The target is the bacterial GlcG protein.

Target sequence: MDRLTLAQASQIVGVALEAAREHGFKPMAVVVLDEAGHLKAAQREDGASMSRVDIAQGKAWASASMGVSSRALLARAKDNPTFFNALSAMNAGKFIPQTGAVVIRNEAGDVLGAVGASGGTGDEDEMICIAGVTAAGLQHG

Starting nanobody, numbered sequentially along the chain: QVQLQESGGGLVQPGGSLRLSCAASGTLSSILAMGWYRQAPGKERELVASITKRRRIFYAESVEGRFTISRDNVKNTLYLQMNSLKPEDTAMYYCRDNKEDSWGQGTQVTVSS

Co-folded model of the target and the binder:
């Protein structure tokens, strides 16, 4: 099974932040986790508040653990808030089912990890993540 | 400061097309990036597409392949060509200067049979 490399994770973070600057979004934090939810790479732009890394990581963790985008998790959390609140509590608040993270996959569809962002709107956060994954030659979602 | 005015919305059947325009009163070429956002009843405003000064483009997955964003710096106009419209595209559509957080008044798009 392929594993996400540091080179790929670093490219994802770099391209995501580059996209955020090109599109004029607010300062971002971007976090890449592997398939086991362990940190591979993270960066926080100047001006992004201290909580942005934790939020980005929580979105990415939720996506990696469930194998779907955090947008899809938000939709499910709205349908079943009791269960998703329990998931967040079980994970010491590191499970954040909010738009702004996507799963990273190889061409075969295997989960390699997830990337999450925080600083703009959820949609803006998600778009820069997708830009990073695509630039690394990987699949999302 | 740039003032933005959307036009081109309307009622259309599923599968139809519309072209939205966003006229800028100031100098569009000074704007780093612009976007189209939409807001359906009872939902939060969502990003549809964004285009940078250098013509780097993002599309929401729900519209990719169906919508095309473009900007004409000579005419100071941002466009959104919407093809293969679906009922779920029904929303108020807004153009935005992303960095300045400046918005137009919006134009309504309604897709219904």
């Amino acid at each position: 099974m392929d594993r996400l490399t540091l080179a790929q994770a670093s490219q994802i973070v770099g391209v995501a932040l580059e996209a955020a600057r090109e599109h004029g979004f607010k300062p971002m934090a971007v976090v890449v986790l592997d398939e086991a939810g362990h940190l591979k790479a993270a960066q926080r732009e100047d001006g992004a508040s201290m909580s942005r890394v934790d939020i980005a990581q929580g979105k990415a963790w939720a996506s990696a653990s469930m194998g779907v985008s955090s947008r899809a998790l938000l939709a499910r959390a709205k349908d079943n808030p009791t269960f998703f609140n329990a998931l967040s509590a079980m994970n010491a608040g590191k499970f954040i089912p909010q738009t702004g993270a996507v799963v990273i996959r190889n061409e075969a569809g295997d989960v390699l990890g997830a990337v999450g962002a925080s600083g703009g709107t959820g949609d803006e956060d998600e778009m820069i993540c997708i830009a990073g994954v695509t630039a690394a030659g990987l699949q999302h979602g | 400061q740039v003032q933005l005015q959307e036009s081109g919305g309307g009622l259309v059947q599923p599968g139809g097309s519309l072209r939205l325009s966003c006229a800028a009163s100031g100098t569009l070429s000074s704007i780093l990036a612009m976007g189209w956002y939409r807001q359906a009843p009872g939902k939060e405003r969502e990003l549809v597409a964004s285009i940078t000064k250098r013509r780097r483009i993002f599309y929401a997955e729900s519209v990719e392949g169906r919508f095309t964003i473009s900007r004409d710096n000579v005419k100071n106009t941002l466009y959104l060509q919407m093809n293969s419209l679906k009922p779920e595209d029904t929303a108020m559509y807004y153009c935005r200067d992303n960095k300045e957080d400046s918005w137009g008044q919006g134009t309504q798009v309604t897709v219904s049979s």

All structures and outcomes here are computed, with no laboratory measurement behind them.

## Candidate 1

How is binding affected by changing the binder's Phe58 to Ser?

Prediction: Negatively. In CDR2, Phe58 rests against the target's Met127. Serine still reaches that residue, but a small polar group is probably a poorer partner for the greasy methionine.

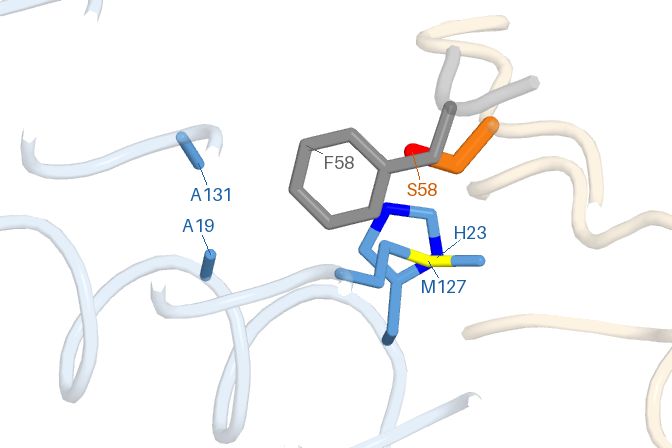
Phe58 to Ser, with the old side chain gray, the new one orange, and target residues Ala19, His23, Met127 and Ala131 blue. Throughout, dashed lines are the polar contacts of just the one model drawn; the text follows the consensus of the predictions, so the two can differ.

## Candidate 2

What verdict would you give Leu32 to Arg, in CDR1?

Prediction: Unfavourable; modelled binding goes down. Leucine lies against the target's Glu22, whereas arginine hydrogen-bonds to the backbone of target Arg21. That bond may not repay the lost packing and the placement of one arginine near another.

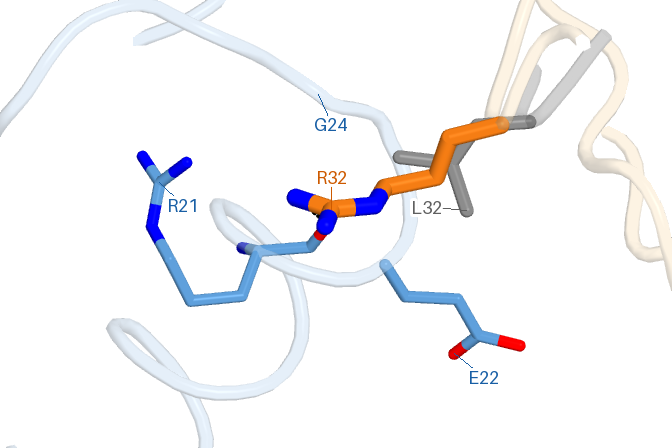
Leu32 to Arg, beside target Arg21, Glu22 and Gly24.

## Candidate 3

Does Leu32 to Lys make a better, worse or equivalent binder?

Prediction: A worse binder, as computed. Lysine only grazes target Glu22, where leucine sits snugly. As with arginine, a long cationic side chain may be unwelcome near target Arg21.

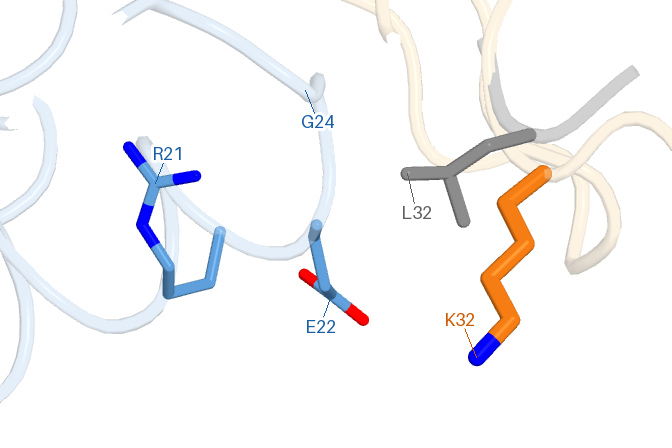
Leu32 to Lys, beside target Arg21, Glu22 and Gly24.

## Candidate 4

Does the nanobody bind better with Leu32 to Ile and, in CDR2, Ile51 to Leu?

Prediction: No, it is expected to bind worse. Ile32 merely brushes target Arg21 and Glu22, and position 51 loses its faint contact with target His23, although the binder's Asn98 gains packing against target Phe25. Neither replacement can be blamed separately.

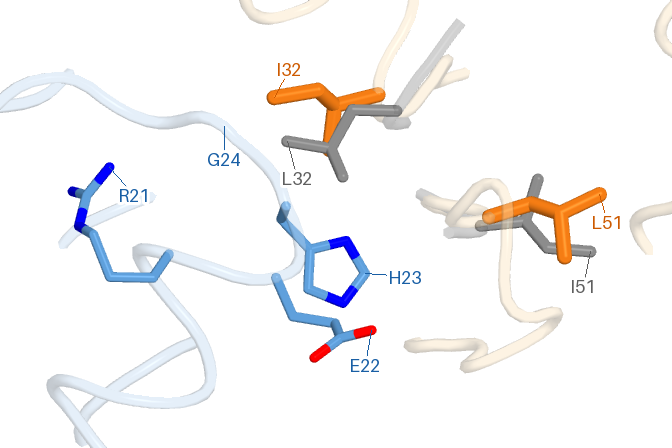
Leu32 to Ile and Ile51 to Leu, with target Arg21 through Gly24.

## Candidate 5

Would you expect Ile51 to Thr to help the binder engage?

Prediction: No, it should hinder engagement severely. Ile51 hardly meets target His23, yet with threonine no reliable bound arrangement emerges. Perhaps isoleucine's hydrophobic bulk supports the shape of CDR2.

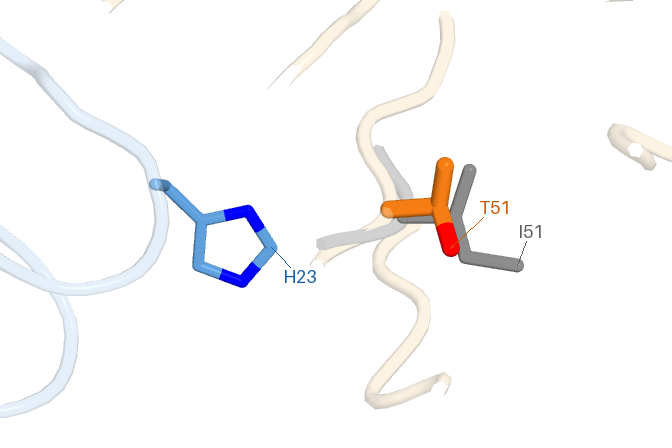
Ile51 to Thr, near target His23.

## Candidate 6

How is binding affected by Glu100 to Arg, in CDR3?

Prediction: Positively, and this design replaces the starting one as the incumbent. Neither side chain holds a lasting contact with the target, so contacts do not explain the gain. The charge reversal might suit a site rich in acidic residues.

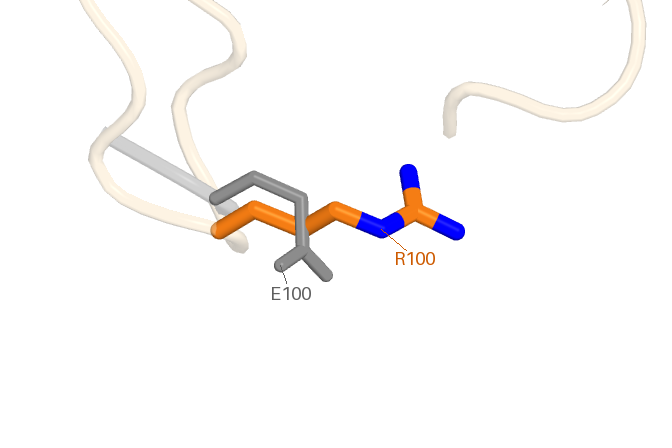
Glu100 to Arg, with no target residue close enough to draw.

## Candidate 7

What is your verdict on Asn98 to Ser, in CDR3?

Prediction: Very unfavourable; computed binding drops sharply. Asn98 hydrogen-bonds to the backbone of target His23 and nestles against target Gly24. The serine variant cannot be placed with confidence, possibly because the shorter side chain fails to reach that backbone.

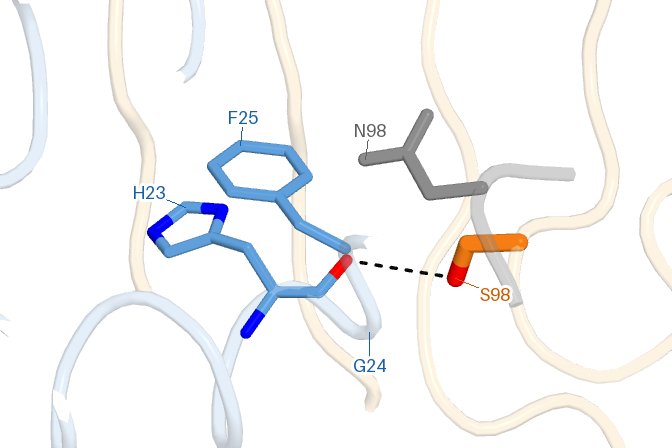
Asn98 to Ser, with target His23, Gly24 and Phe25.

## Candidate 8

How would you rate Phe58 to Asn: better, worse or equivalent?

Prediction: A far worse binder in the model. Phenylalanine leans on target Met127, while asparagine leaves the complex uncertain. This second polar replacement suggests that position 58 needs a hydrophobic side chain.

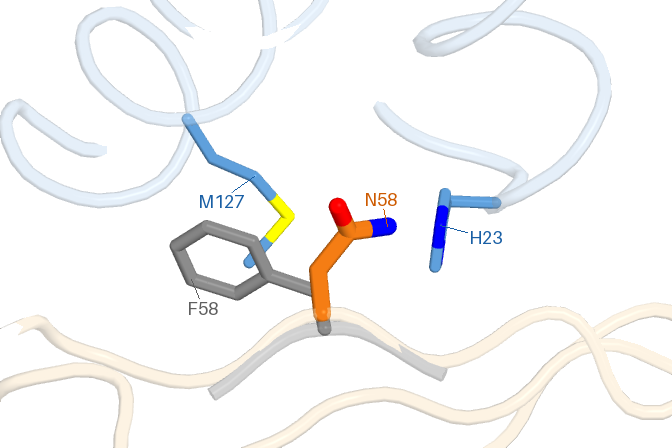
Phe58 to Asn, with target His23 and Met127.

## Candidate 9

Is binding better with Asn98 to Thr and Asp101 to Trp, both in CDR3?

Prediction: No, predicted binding is much worse. In the incumbent, Asn98 bonds to the backbone of target His23 and Asp101 skims target Lys26. The variant has no dependable docking position. Losing asparagine could suffice, as candidate 7 suggests, but the bulky tryptophan may contribute.

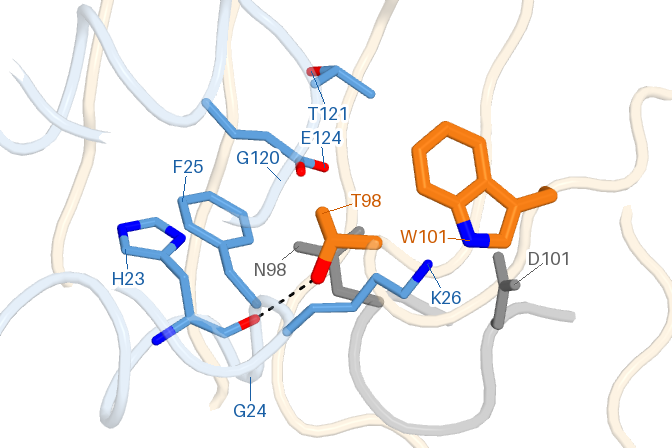
Asn98 to Thr and Asp101 to Trp, with target residues including His23, Lys26 and Glu124.

## Candidate 10

Would you expect Thr52 to Ser, in CDR2, to help engagement?

Prediction: Yes, it should help, and Ser52 joins Arg100 in the incumbent. Threonine sits against target Glu22 and His23; serine keeps the Glu22 packing and adds a hydrogen bond to it. Shedding a methyl group may let the hydroxyl orient better.

The binder's Arg56 loses its salt bridge to target Glu22. However, its Ser50 now presses on target His23, and its Lys99 bonds to the backbone of target Arg21 and meets target Gly24.

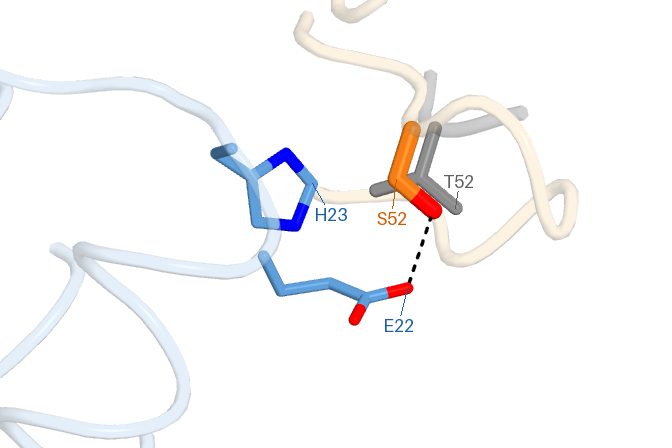
Thr52 to Ser, with target Glu22 and His23.

## Candidate 11

How is binding affected by Phe58 to Leu with Tyr59 to Glu, both in CDR2?

Prediction: Positively, so both enter the incumbent. Position 58 shifts its packing from target Met127 to target His23 and Phe25, plausibly good partners for hydrophobic leucine. Glu59 lightly touches target Met127, whereas tyrosine has no consistent contact.

The binder's Glu61 gains a hydrogen bond to target His140, while its Leu47 stops packing against target Asp123 and its Lys99 loses both recent contacts. The credit belongs to the pair.

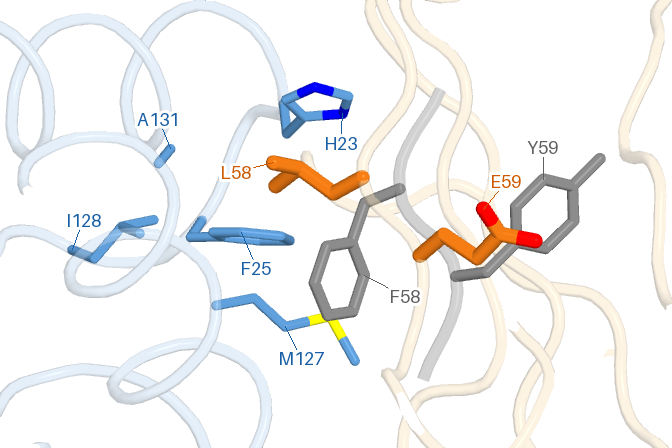
Phe58 to Leu and Tyr59 to Glu, with target residues including His23, Phe25 and Met127.

## Candidate 12

What verdict would you give Leu32 to Lys with Ala33 to His, in CDR1?

Prediction: Strongly unfavourable; modelled binding falls steeply. Lys32 gives up leucine's faint target contacts. Ala33 fits against target His23; histidine retains this, packs against target Gly24 and hydrogen-bonds to the target backbone at Glu22 and Gly24. Its ring may crowd the site, though lysine could share the blame.

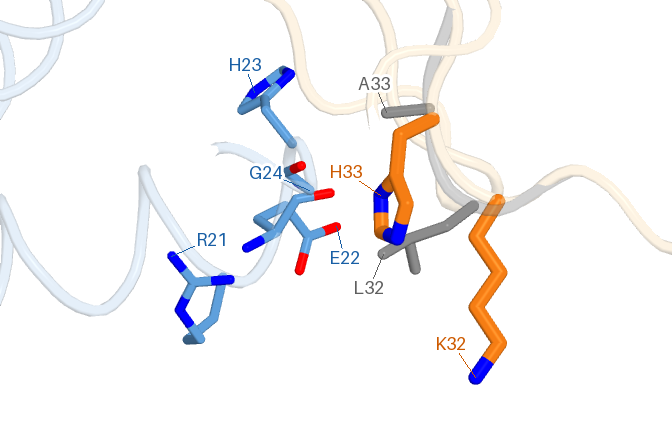
Leu32 to Lys and Ala33 to His, with target Arg21 through Gly24.

## Candidate 13

Is the binder better, worse or equivalent with Ala33 to Tyr and Ile51 to Gln?

Prediction: Far worse, as computed. Tyrosine spreads beyond target His23 to Glu22 and Gly24, while glutamine, like isoleucine, just grazes His23. The binder's Ser52 and Asn98 gain packing with target His23 and Phe25 respectively, and its Arg56 loses packing with target Glu22. Bulk at 33, polarity at 51 or both may be responsible.

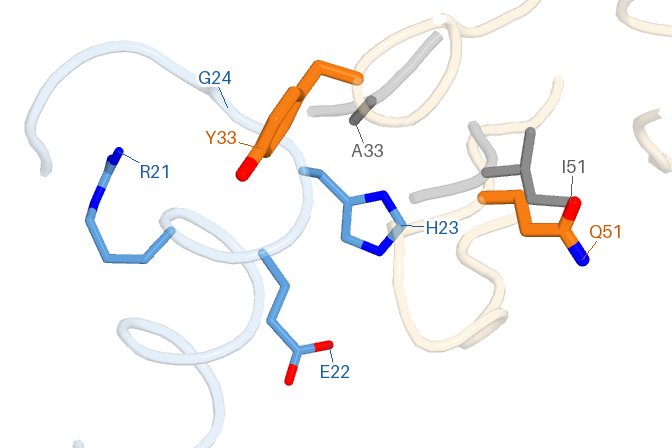
Ala33 to Tyr and Ile51 to Gln, with target Arg21 through Gly24.

## Candidate 14

Does the nanobody bind better with Leu32 to Ser?

Prediction: No, expected binding is about the same, and the incumbent stays. Leu32 by now only brushes target Arg21, Glu22 and Gly24, and serine makes no persistent contact. Leucine seems dispensable here, so the earlier losses may owe more to the side chains introduced.

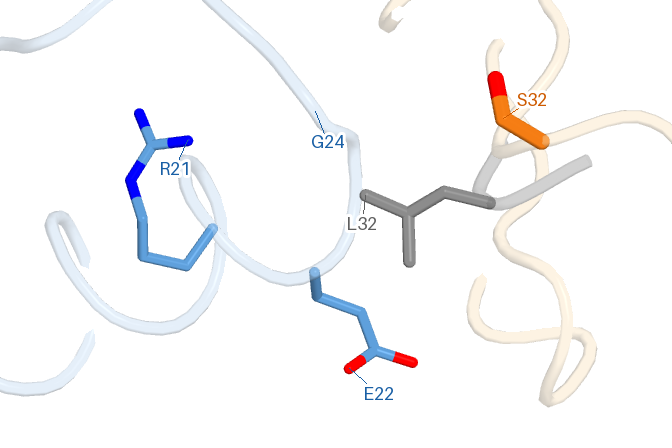
Leu32 to Ser, beside target Arg21, Glu22 and Gly24.

## Candidate 15

Would you expect Ile51 to Asn to help engagement?

Prediction: No, it should hinder it. Both residues scarcely reach target His23, and the binder's Lys99 regains packing with target Gly24. These contacts leave the loss unexplained, again hinting at a structural role for isoleucine.

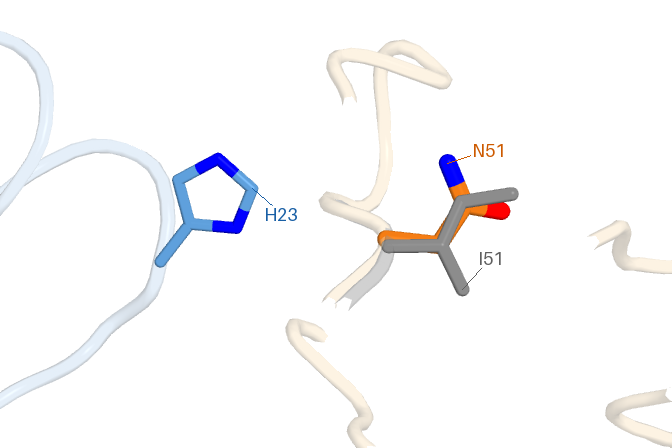
Ile51 to Asn, near target His23.

## Candidate 16

How is binding affected by Ser50 to Asn, in CDR2?

Prediction: Very negatively. Serine both hydrogen-bonds to and lies against target His23. Asparagine contacts target His23 and Phe25 without that bond, and the binder's Leu47 settles back against target Asp123. Added packing apparently cannot replace a small, well-placed hydroxyl.

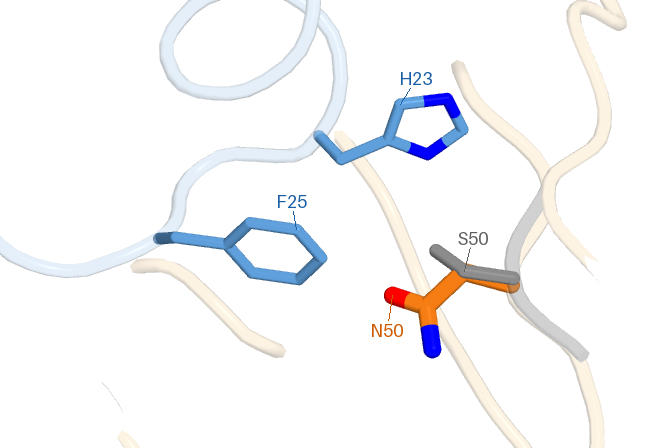
Ser50 to Asn, with target His23 and Phe25.

## Candidate 17

What is your verdict on Ala33 to Tyr alone?

Prediction: Very unfavourable; computed binding goes far down. Tyrosine again covers target Glu22, His23 and Gly24 where alanine meets only His23, and the binder's Ser52 and Asn98 gain the same packing as in candidate 13. Tyrosine is thus enough for a large loss, probably because this spot has little room.

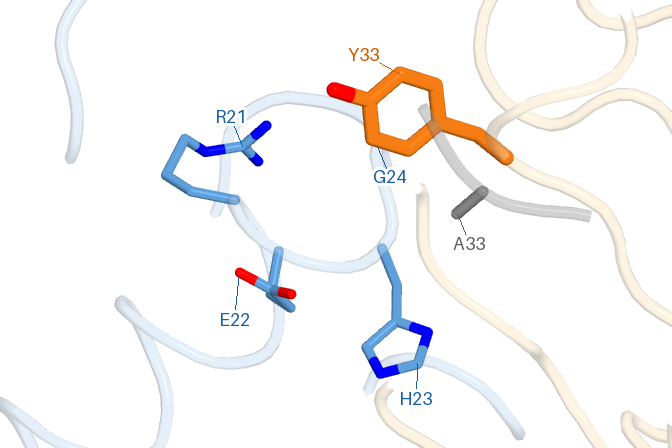
Ala33 to Tyr, with target Arg21 through Gly24.

## What this target wants

The best design is candidate 11, which carries Thr52 to Ser, Phe58 to Leu, Tyr59 to Glu and Glu100 to Arg. It is predicted to bind far better than the start, through a confidently modelled interface.

Final sequence: QVQLQESGGGLVQPGGSLRLSCAASGTLSSILAMGWYRQAPGKERELVASISKRRRILEAESVEGRFTISRDNVKNTLYLQMNSLKPEDTAMYYCRDNKRDSWGQGTQVTVSS

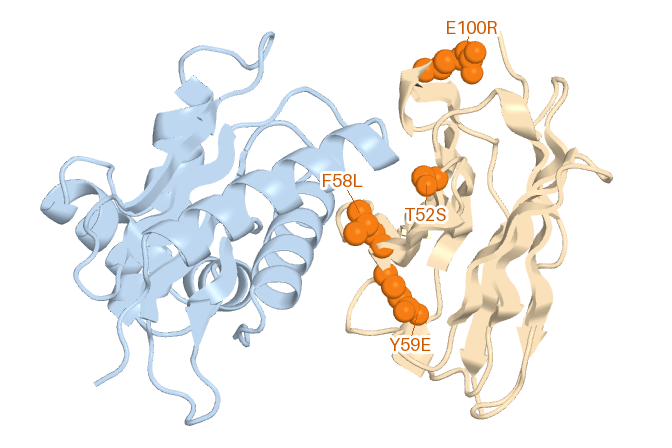
The final complex, with the target pale blue, the binder pale orange and side chains that differ from the start as orange spheres.

The predictions favour a close fit around the target's Glu22 through Phe25, where a helix gives way to a loop. Target His23 is met by a small Ala33, the hydroxyl of Ser50 and the amide of Asn98, which bonds to its backbone. Hydrophobic Leu58 covers target His23 and Phe25. Target Glu22 takes a hydrogen bond from Ser52, a salt bridge from Arg54 and packing from Arg56.

At a second patch, the binder's Tyr37 and Arg96 offer a hydrogen bond and a salt bridge to target Glu124. Its Leu47 lies against target Phe25, Glu124 and Met127, and its Glu61 bonds to target His140, although no candidate tests these four positions.

The predictions disfavour rings at binder position 33, polar residues at 51 or 58, long cationic side chains at 32, and losing the hydrogen bonds at 50 or 98. Extra contacts alone are a poor guide to a better design.